Biochemist: The target is a G/U mismatch-specific DNA glycosylase from the Terrabacteria group.

Its sequence is: MAIDLLRPDLKFLFCGYNPSLRSGATGCHYAHPGNRFWRVLHAAGITERLYKPEEDEALLEEGIGFTNLCSRPTRRADELTREEILAGSDALRATLERLKPQAVAYTGIGVYKWFRRTSKVGWDVQTEPAVVGVVDVVVPSPSGLNRMVFDELVEHYRVLAPFVR

The starting minibinder is: MLTAFERAERLADELERLLRRREERGRDLRPFFRMLRKLRRRARRAGDDDEEVAAGVEAVLRVLVEIARRQLEEEEAEEARQ

The two are predicted to dock like this:
């Protein structure tokens, strides 16, 4: 099961839907070989080198954390029940209120739609915070199932680099 | 006493000033300038008519100003060590 990587004073927190089966089995975030997350972070200038999924704990020392809306690993996010998603949303809000990271990147519009219970979500910075004092940013899913071209994905993630560096 | 909208406008001006100082040091801050434009537009649409929205935008801008100030201080400290 992928374990949340959290601490006080985070510069930035990545929040996905839930772990893939590969991430659940390995304990590493974004571990599926088809996932573009780590390559995208490097190409967008968020990390100085290409990290492997096994190195996700090293980013915590740099002030970059990892969590998900729901903790149960699945093959597809639509396997999650409404009850699980609502419970996960309540838990995430409590986590954000407790830790108050400077910013959260939600890796997919659907993650933020569920968390805020709204159908009106655009990319990038959100103008109404879920938790006062925490900036919300929405970026596309890095999953290999997302048909967005790599360079376009990287361009969306570039907005995150100034939060870290 | 300033309204939430007026505070948001002042914070947006401050953020712009900080970002331009970092840009002068060679940083590519085009993504942050896009965020700033989005936030200004949202605040102006709310104006004084929707205090809740304006206060939300104010809260976001306050965090971004805080981040930008810290980053500029770090850059200035690094230069002084060289």
């Amino acid at each position: 099961m992928a374990i949340d990587l959290l601490r006080p004073d985070l510069k930035f927190l990545f929040c996905g839907y839930n772990p893939s089966l590969r991430s659940g089995a390995t304990g590493c975030h974004y571990a599926h070989p088809g996932n573009r997350f780590w390559r995208v972070l490097h190409a967008a200038g968020i990390t100085e080198r290409l990290y492997k999924p096994e190195e996700d704990e090293a980013l915590l020392e740099e002030g970059i954390g990892f969590t998900n809306l729901c903790s149960r690993p699945t093959r597809r996010a639509d396997e999650l029940t409404r009850e699980e998603i609502l419970a996960g949303s309540d838990a995430l809000r409590a986590t954000l209120e407790r830790l108050k990271p400077q910013a959260v990147a939600y890796t997919g519009i659907g993650v933020y739609k569920w968390f805020r219970r709204t159908s009106k979500v655009g990319w990038d910075v959100q103008t109404e915070p879920a938790v006062v004092g925490v900036v919300d940013v929405v970026v596309p899913s890095p999953s290999g199932l997302n048909r967005m071209v790599f360079d376009e994905l990287v361009e969306h993630y570039r907005v995150l680099a100034p939060f870290v560096r | 006493m300033l309204t939430a909208f007026e505070r948001a406008e002042r914070l947006a001006d401050e953020l712009e000033r900080l970002l331009r100082r970092r840009e002068e040091r060679g940083r590519d801050l085009r993504p942050f300038f896009r965020m700033l434009r989005k936030l200004r537009r949202r605040a102006r649409r709310a104006g004084d008519d929707d205090e809740e929205v304006a206060a939300g935008v104010e809260a976001v801008l306050r965090v971004l100003v805080e981040i930008a100030r810290r980053q500029l201080e770090e850059e200035e400290a690094e230069e002084a060590r060289q």

Structural biologist: Every structure and outcome here is computed, not measured.

Biochemist: Suppose I claim that the binder mutant with M35L and G56Y holds the target about as well as the starting design. True or false?

Structural biologist: False; it is predicted to bind far worse. Originally, the binder's M35, in helix 2, rests against target V125, V159 and F163, while its G56, in helix 3, only grazes target T127 and P129. The mutant has no reliably modelled position. Tyrosine may crowd that loop, but neither edit can be blamed separately.

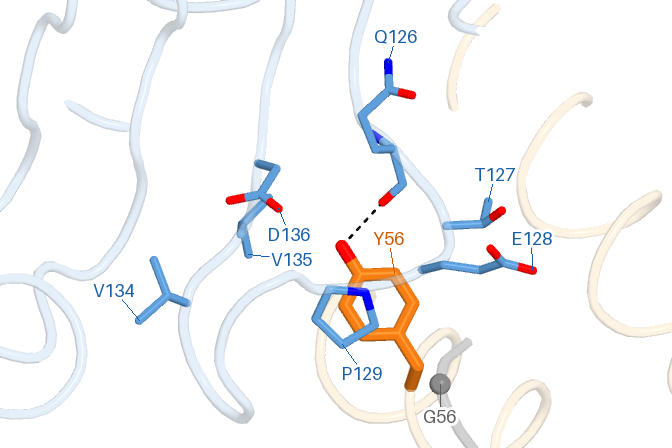
G56Y near target Q126 to P129 and V134 to D136, with the old residue gray, the new one orange and the target's residues blue. In every panel, a dashed line is a polar contact in that particular model; only those that persist from model to model count as bonds in the text.

Biochemist: What do V53Y and I67W do to the interaction?

Structural biologist: They loosen it greatly in the prediction. Both sit in helix 3. Position 53 goes from brushing target E128 to lying against P129 and V132, while position 67 trades target Q102 and F163 for P162. The binder shifts and its helix 2 contacts rearrange, perhaps to accommodate the larger rings.

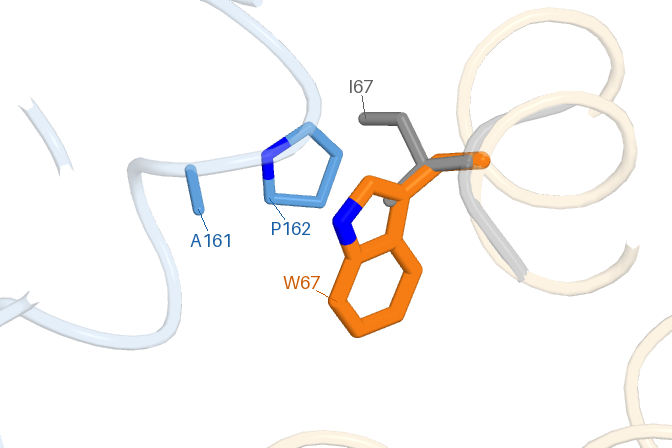
I67W near target A161 and P162, with the old binder laid onto the new pose.

Biochemist: Is the V60L mutant a stronger binder than the best design so far?

Structural biologist: No, it is predicted to be weaker. In helix 3, leucine keeps valine's contacts with target P129 and V135 and adds T127, but the binder's V57 stops packing against that threonine. The longer side chain may displace a useful neighbour.

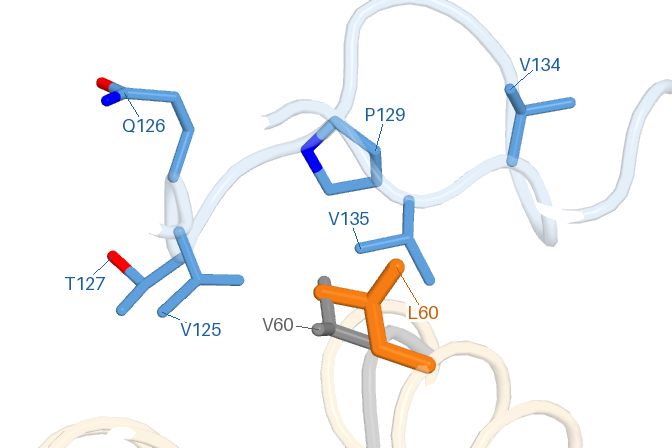
V60L among target residues including T127, P129 and V135.

Biochemist: Is the F32A mutant a poorer binder?

Structural biologist: No, it is modelled as a better one, and F32A is carried forward. The helix 2 phenylalanine touches target P162 and F163. Alanine retains only P162, which the binder's M35 now also reaches. Removing the ring may let helix 2 settle more comfortably against this nonpolar patch.

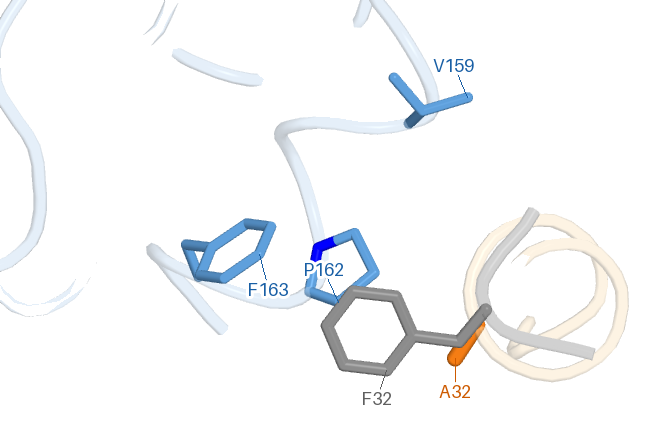
F32A beside target V159, P162 and F163.

Biochemist: How would you characterise the impact of K38I with R42G on the bound state?

Structural biologist: The predicted complex is stabilised, so both helix 2 edits are kept. The binder's K38 hydrogen-bonds to the backbone of target W123 and V125 and leans on V125 and T127; isoleucine instead packs against D124 and V125. The binder's R42 contacts target T127 and forms a salt bridge with E128, whereas glycine scarcely reaches T127. Binder P31 also loses target V159. Compact hydrophobic packing might outweigh these losses, but neither edit can take the credit alone.

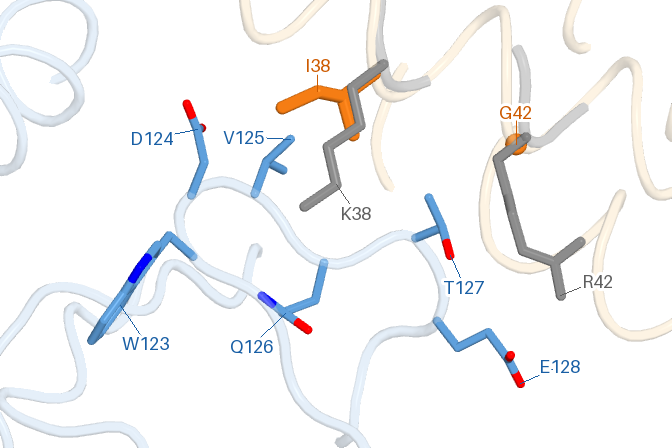
K38I and R42G along target W123 to E128.

Biochemist: Could R70K cost the binder some of its grip?

Structural biologist: No, the predicted grip stays about the same, and the edit is not adopted. In this comparison, neither arginine nor lysine makes a consistent target contact from this helix 3 position, and both carry a positive charge.

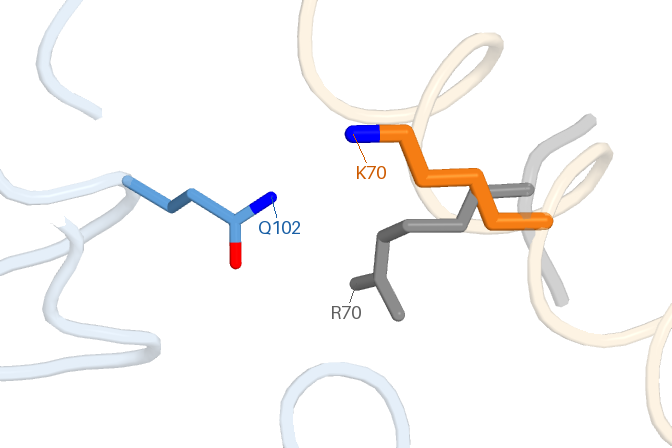
R70K near target Q102.

Biochemist: The L39F mutant and the best design so far bind about equally. True or false?

Structural biologist: False; its computed binding is far worse. The helix 2 leucine sits against target V125 and T127. Phenylalanine adds Q126, but binder I38 loses target D124 and V125, and binder V57 loses its backbone hydrogen bond to target T127. The ring seems to wedge the surfaces apart.

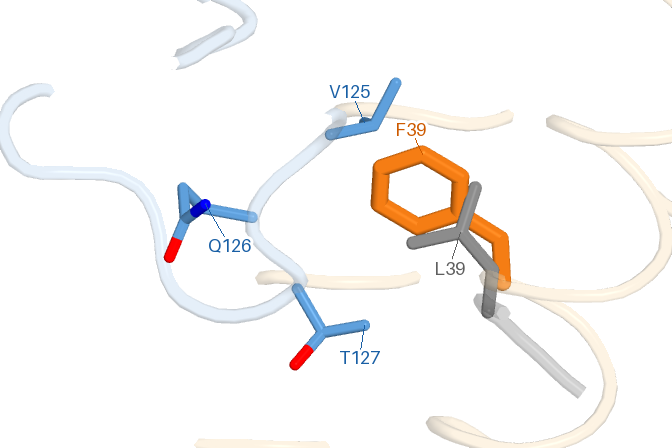
L39F against target V125, Q126 and T127.

Biochemist: Tell me what P31W with V57Y does to the interaction.

Structural biologist: It is predicted to loosen it severely. Beforehand, the binder's P31, in helix 2, meets target R158 and P162, and its V57, in helix 3, holds target T127 through packing and a backbone hydrogen bond. The mutant cannot be placed with confidence, so crowding by either aromatic ring is only a guess.

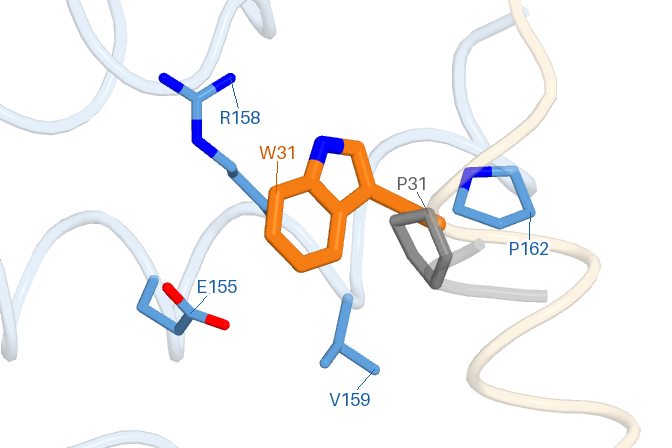
P31W near target E155, R158, V159 and P162.

Biochemist: Does I38H make a stronger binder?

Structural biologist: No, a weaker one in the prediction. Histidine keeps isoleucine's contact with target V125 and adds a hydrogen bond to its backbone, but gives up D124. The new bond may not repay the lost packing and the cost of drawing a polar ring out of water.

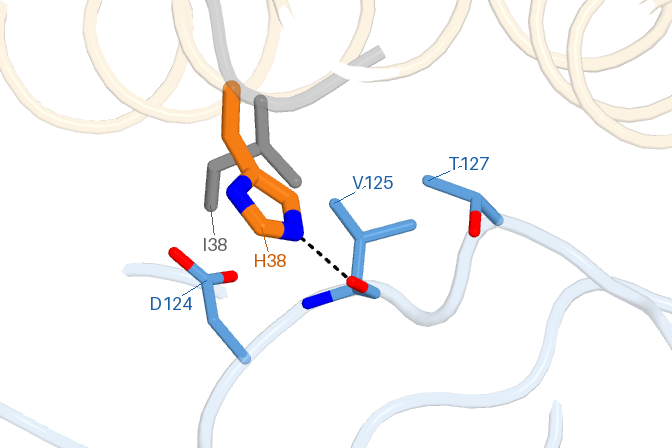
I38H beside target D124, V125 and T127.

Biochemist: Is the L39H mutant a poorer binder than the best design so far?

Structural biologist: Yes, it is expected to be far poorer. Leucine offers target V125 and T127 a nonpolar surface, while histidine yields no dependable bound arrangement. Taken with L39F, this suggests that a flat ring fits badly here, whether polar or not.

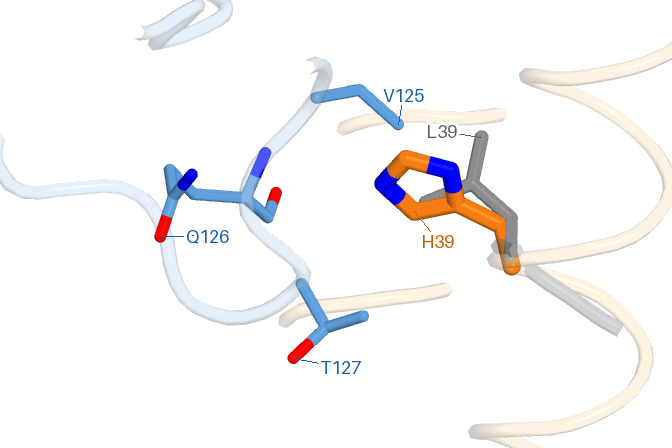
L39H near target V125, Q126 and T127, with the mutant laid onto the earlier design's pose.

Biochemist: How does V53A affect the bound state?

Structural biologist: It stabilises the modelled complex, and V53A joins the best design so far. Valine and alanine both merely skim target T127 and E128, so the contacts do not explain the gain. Alanine generally favors a helix more than valine does, which might steady helix 3.

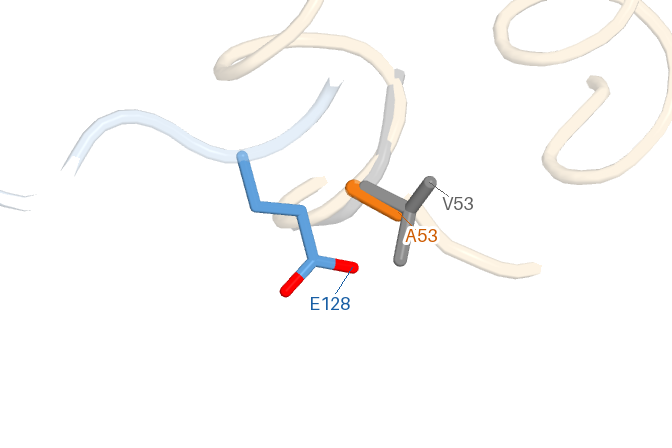
V53A near target E128.

Biochemist: Could P31K with I67V cost the binder some grip?

Structural biologist: Yes, the predicted grip loosens sharply. Before the edits, binder P31 lies against target R158 and P162, and binder I67 against target Q102 and F163. Afterwards, no trustworthy placement emerges. Lysine might repel target R158, and valine might be too short, but their effects cannot be separated.

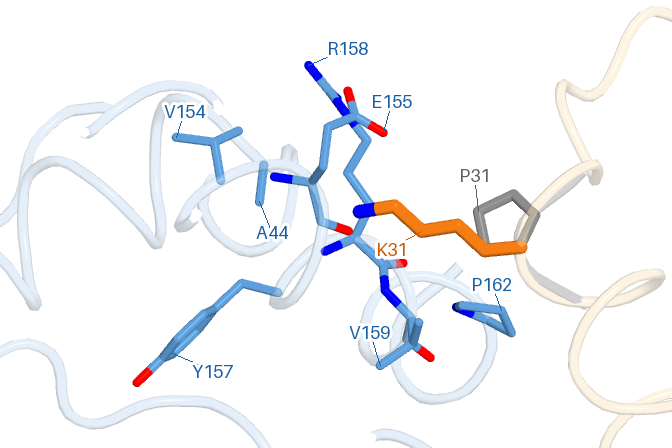
P31K near target residues including E155, R158 and P162, with the mutant laid onto the earlier design's pose.

Biochemist: G56R leaves binding about equal to that of the best design so far. True or false?

Structural biologist: False; the mutant is predicted to bind worse. Glycine hardly meets target T127 and P129, whereas arginine lies along E128 and forms a salt bridge with it. Binder P31 regains target V159, but binder V57 loses its backbone hydrogen bond to target T127. That bond may be worth more than the added charge pair.

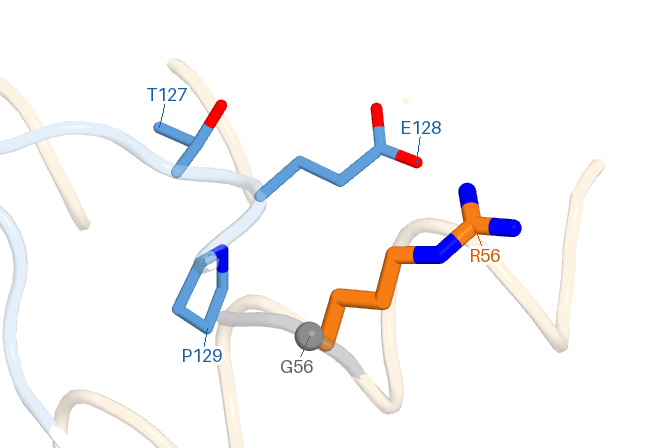
G56R beside target T127, E128 and P129.

Biochemist: What do M35F and A53H together do to the interaction?

Structural biologist: They weaken it greatly, according to the prediction. Phenylalanine keeps methionine's contacts with target V125, P162 and F163 and adds D124 and V159. Histidine hydrogen-bonds to target T127, which alanine only brushes, and binder R34 gains packing against target D124. These added contacts do not account for the result; either larger side chain could strain the fit.

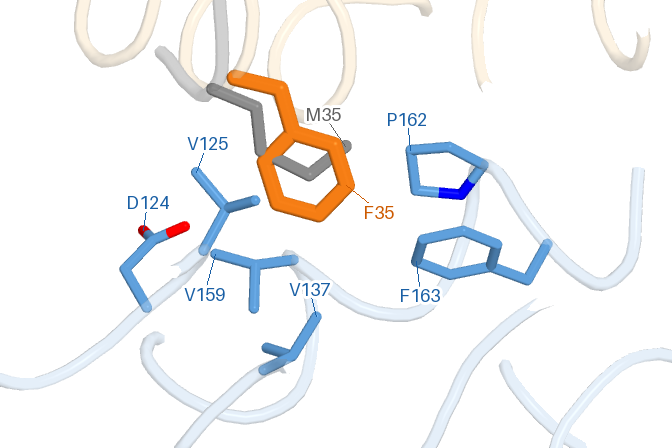
M35F among target D124, V125, V137, V159, P162 and F163.

Biochemist: Is the I38L mutant a stronger binder?

Structural biologist: No, it is computed to be weaker. Both side chains touch target D124 and V125, so the contacts leave the difference unexplained. Isoleucine branches nearer the backbone, which may match this loop better.

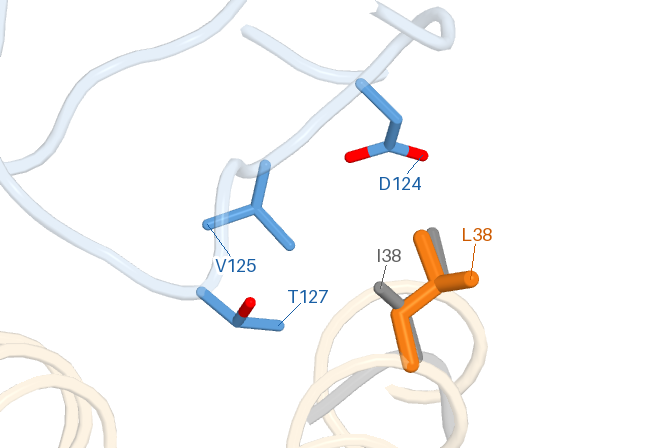
I38L beside target D124, V125 and T127.

Biochemist: Which design is best overall?

Structural biologist: The one carrying F32A, K38I, R42G and V53A. It is predicted to bind far better than the start, with a confidently modelled interface.

Its sequence is: MLTAFERAERLADELERLLRRREERGRDLRPAFRMLRILRRGARRAGDDDEEAAAGVEAVLRVLVEIARRQLEEEEAEEARQ

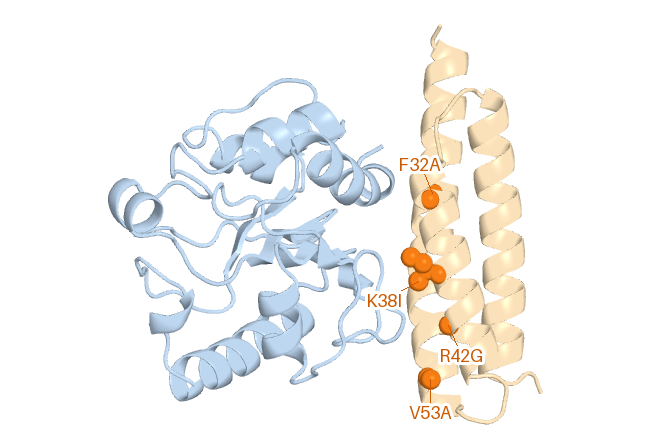
The whole final complex, with the target pale blue, the binder pale orange and the side chains that differ from the start as orange spheres.

Biochemist: What does this target want from a binder?

Structural biologist: The predictions favor two helices presenting modestly sized, mostly nonpolar side chains. On binder helix 2, P31 and a small A32 meet the target helix around P162, M35 spans target V125, P162 and F163, and I38 and L39 cover the target loop from D124 to T127. Isoleucine is preferred over leucine or histidine at 38, and leucine over either ring tried at 39.

On binder helix 3, V57 makes a backbone hydrogen bond to target T127, V60 and V63 flank target V135, and L64 and I67 meet target F163. Positions 53 and 56 fare best small. Polar links complete the modelled interface, from binder R34 to target D124, binder R70 to target Q102, and binder R22 and Q71 to the backbone of target R165, although lysine does about as well at 70.

The predictions disfavor extra bulk at 39, 56 and 60, and new hydrogen bonds or salt bridges that come at the expense of existing packing or the backbone bond to target T127.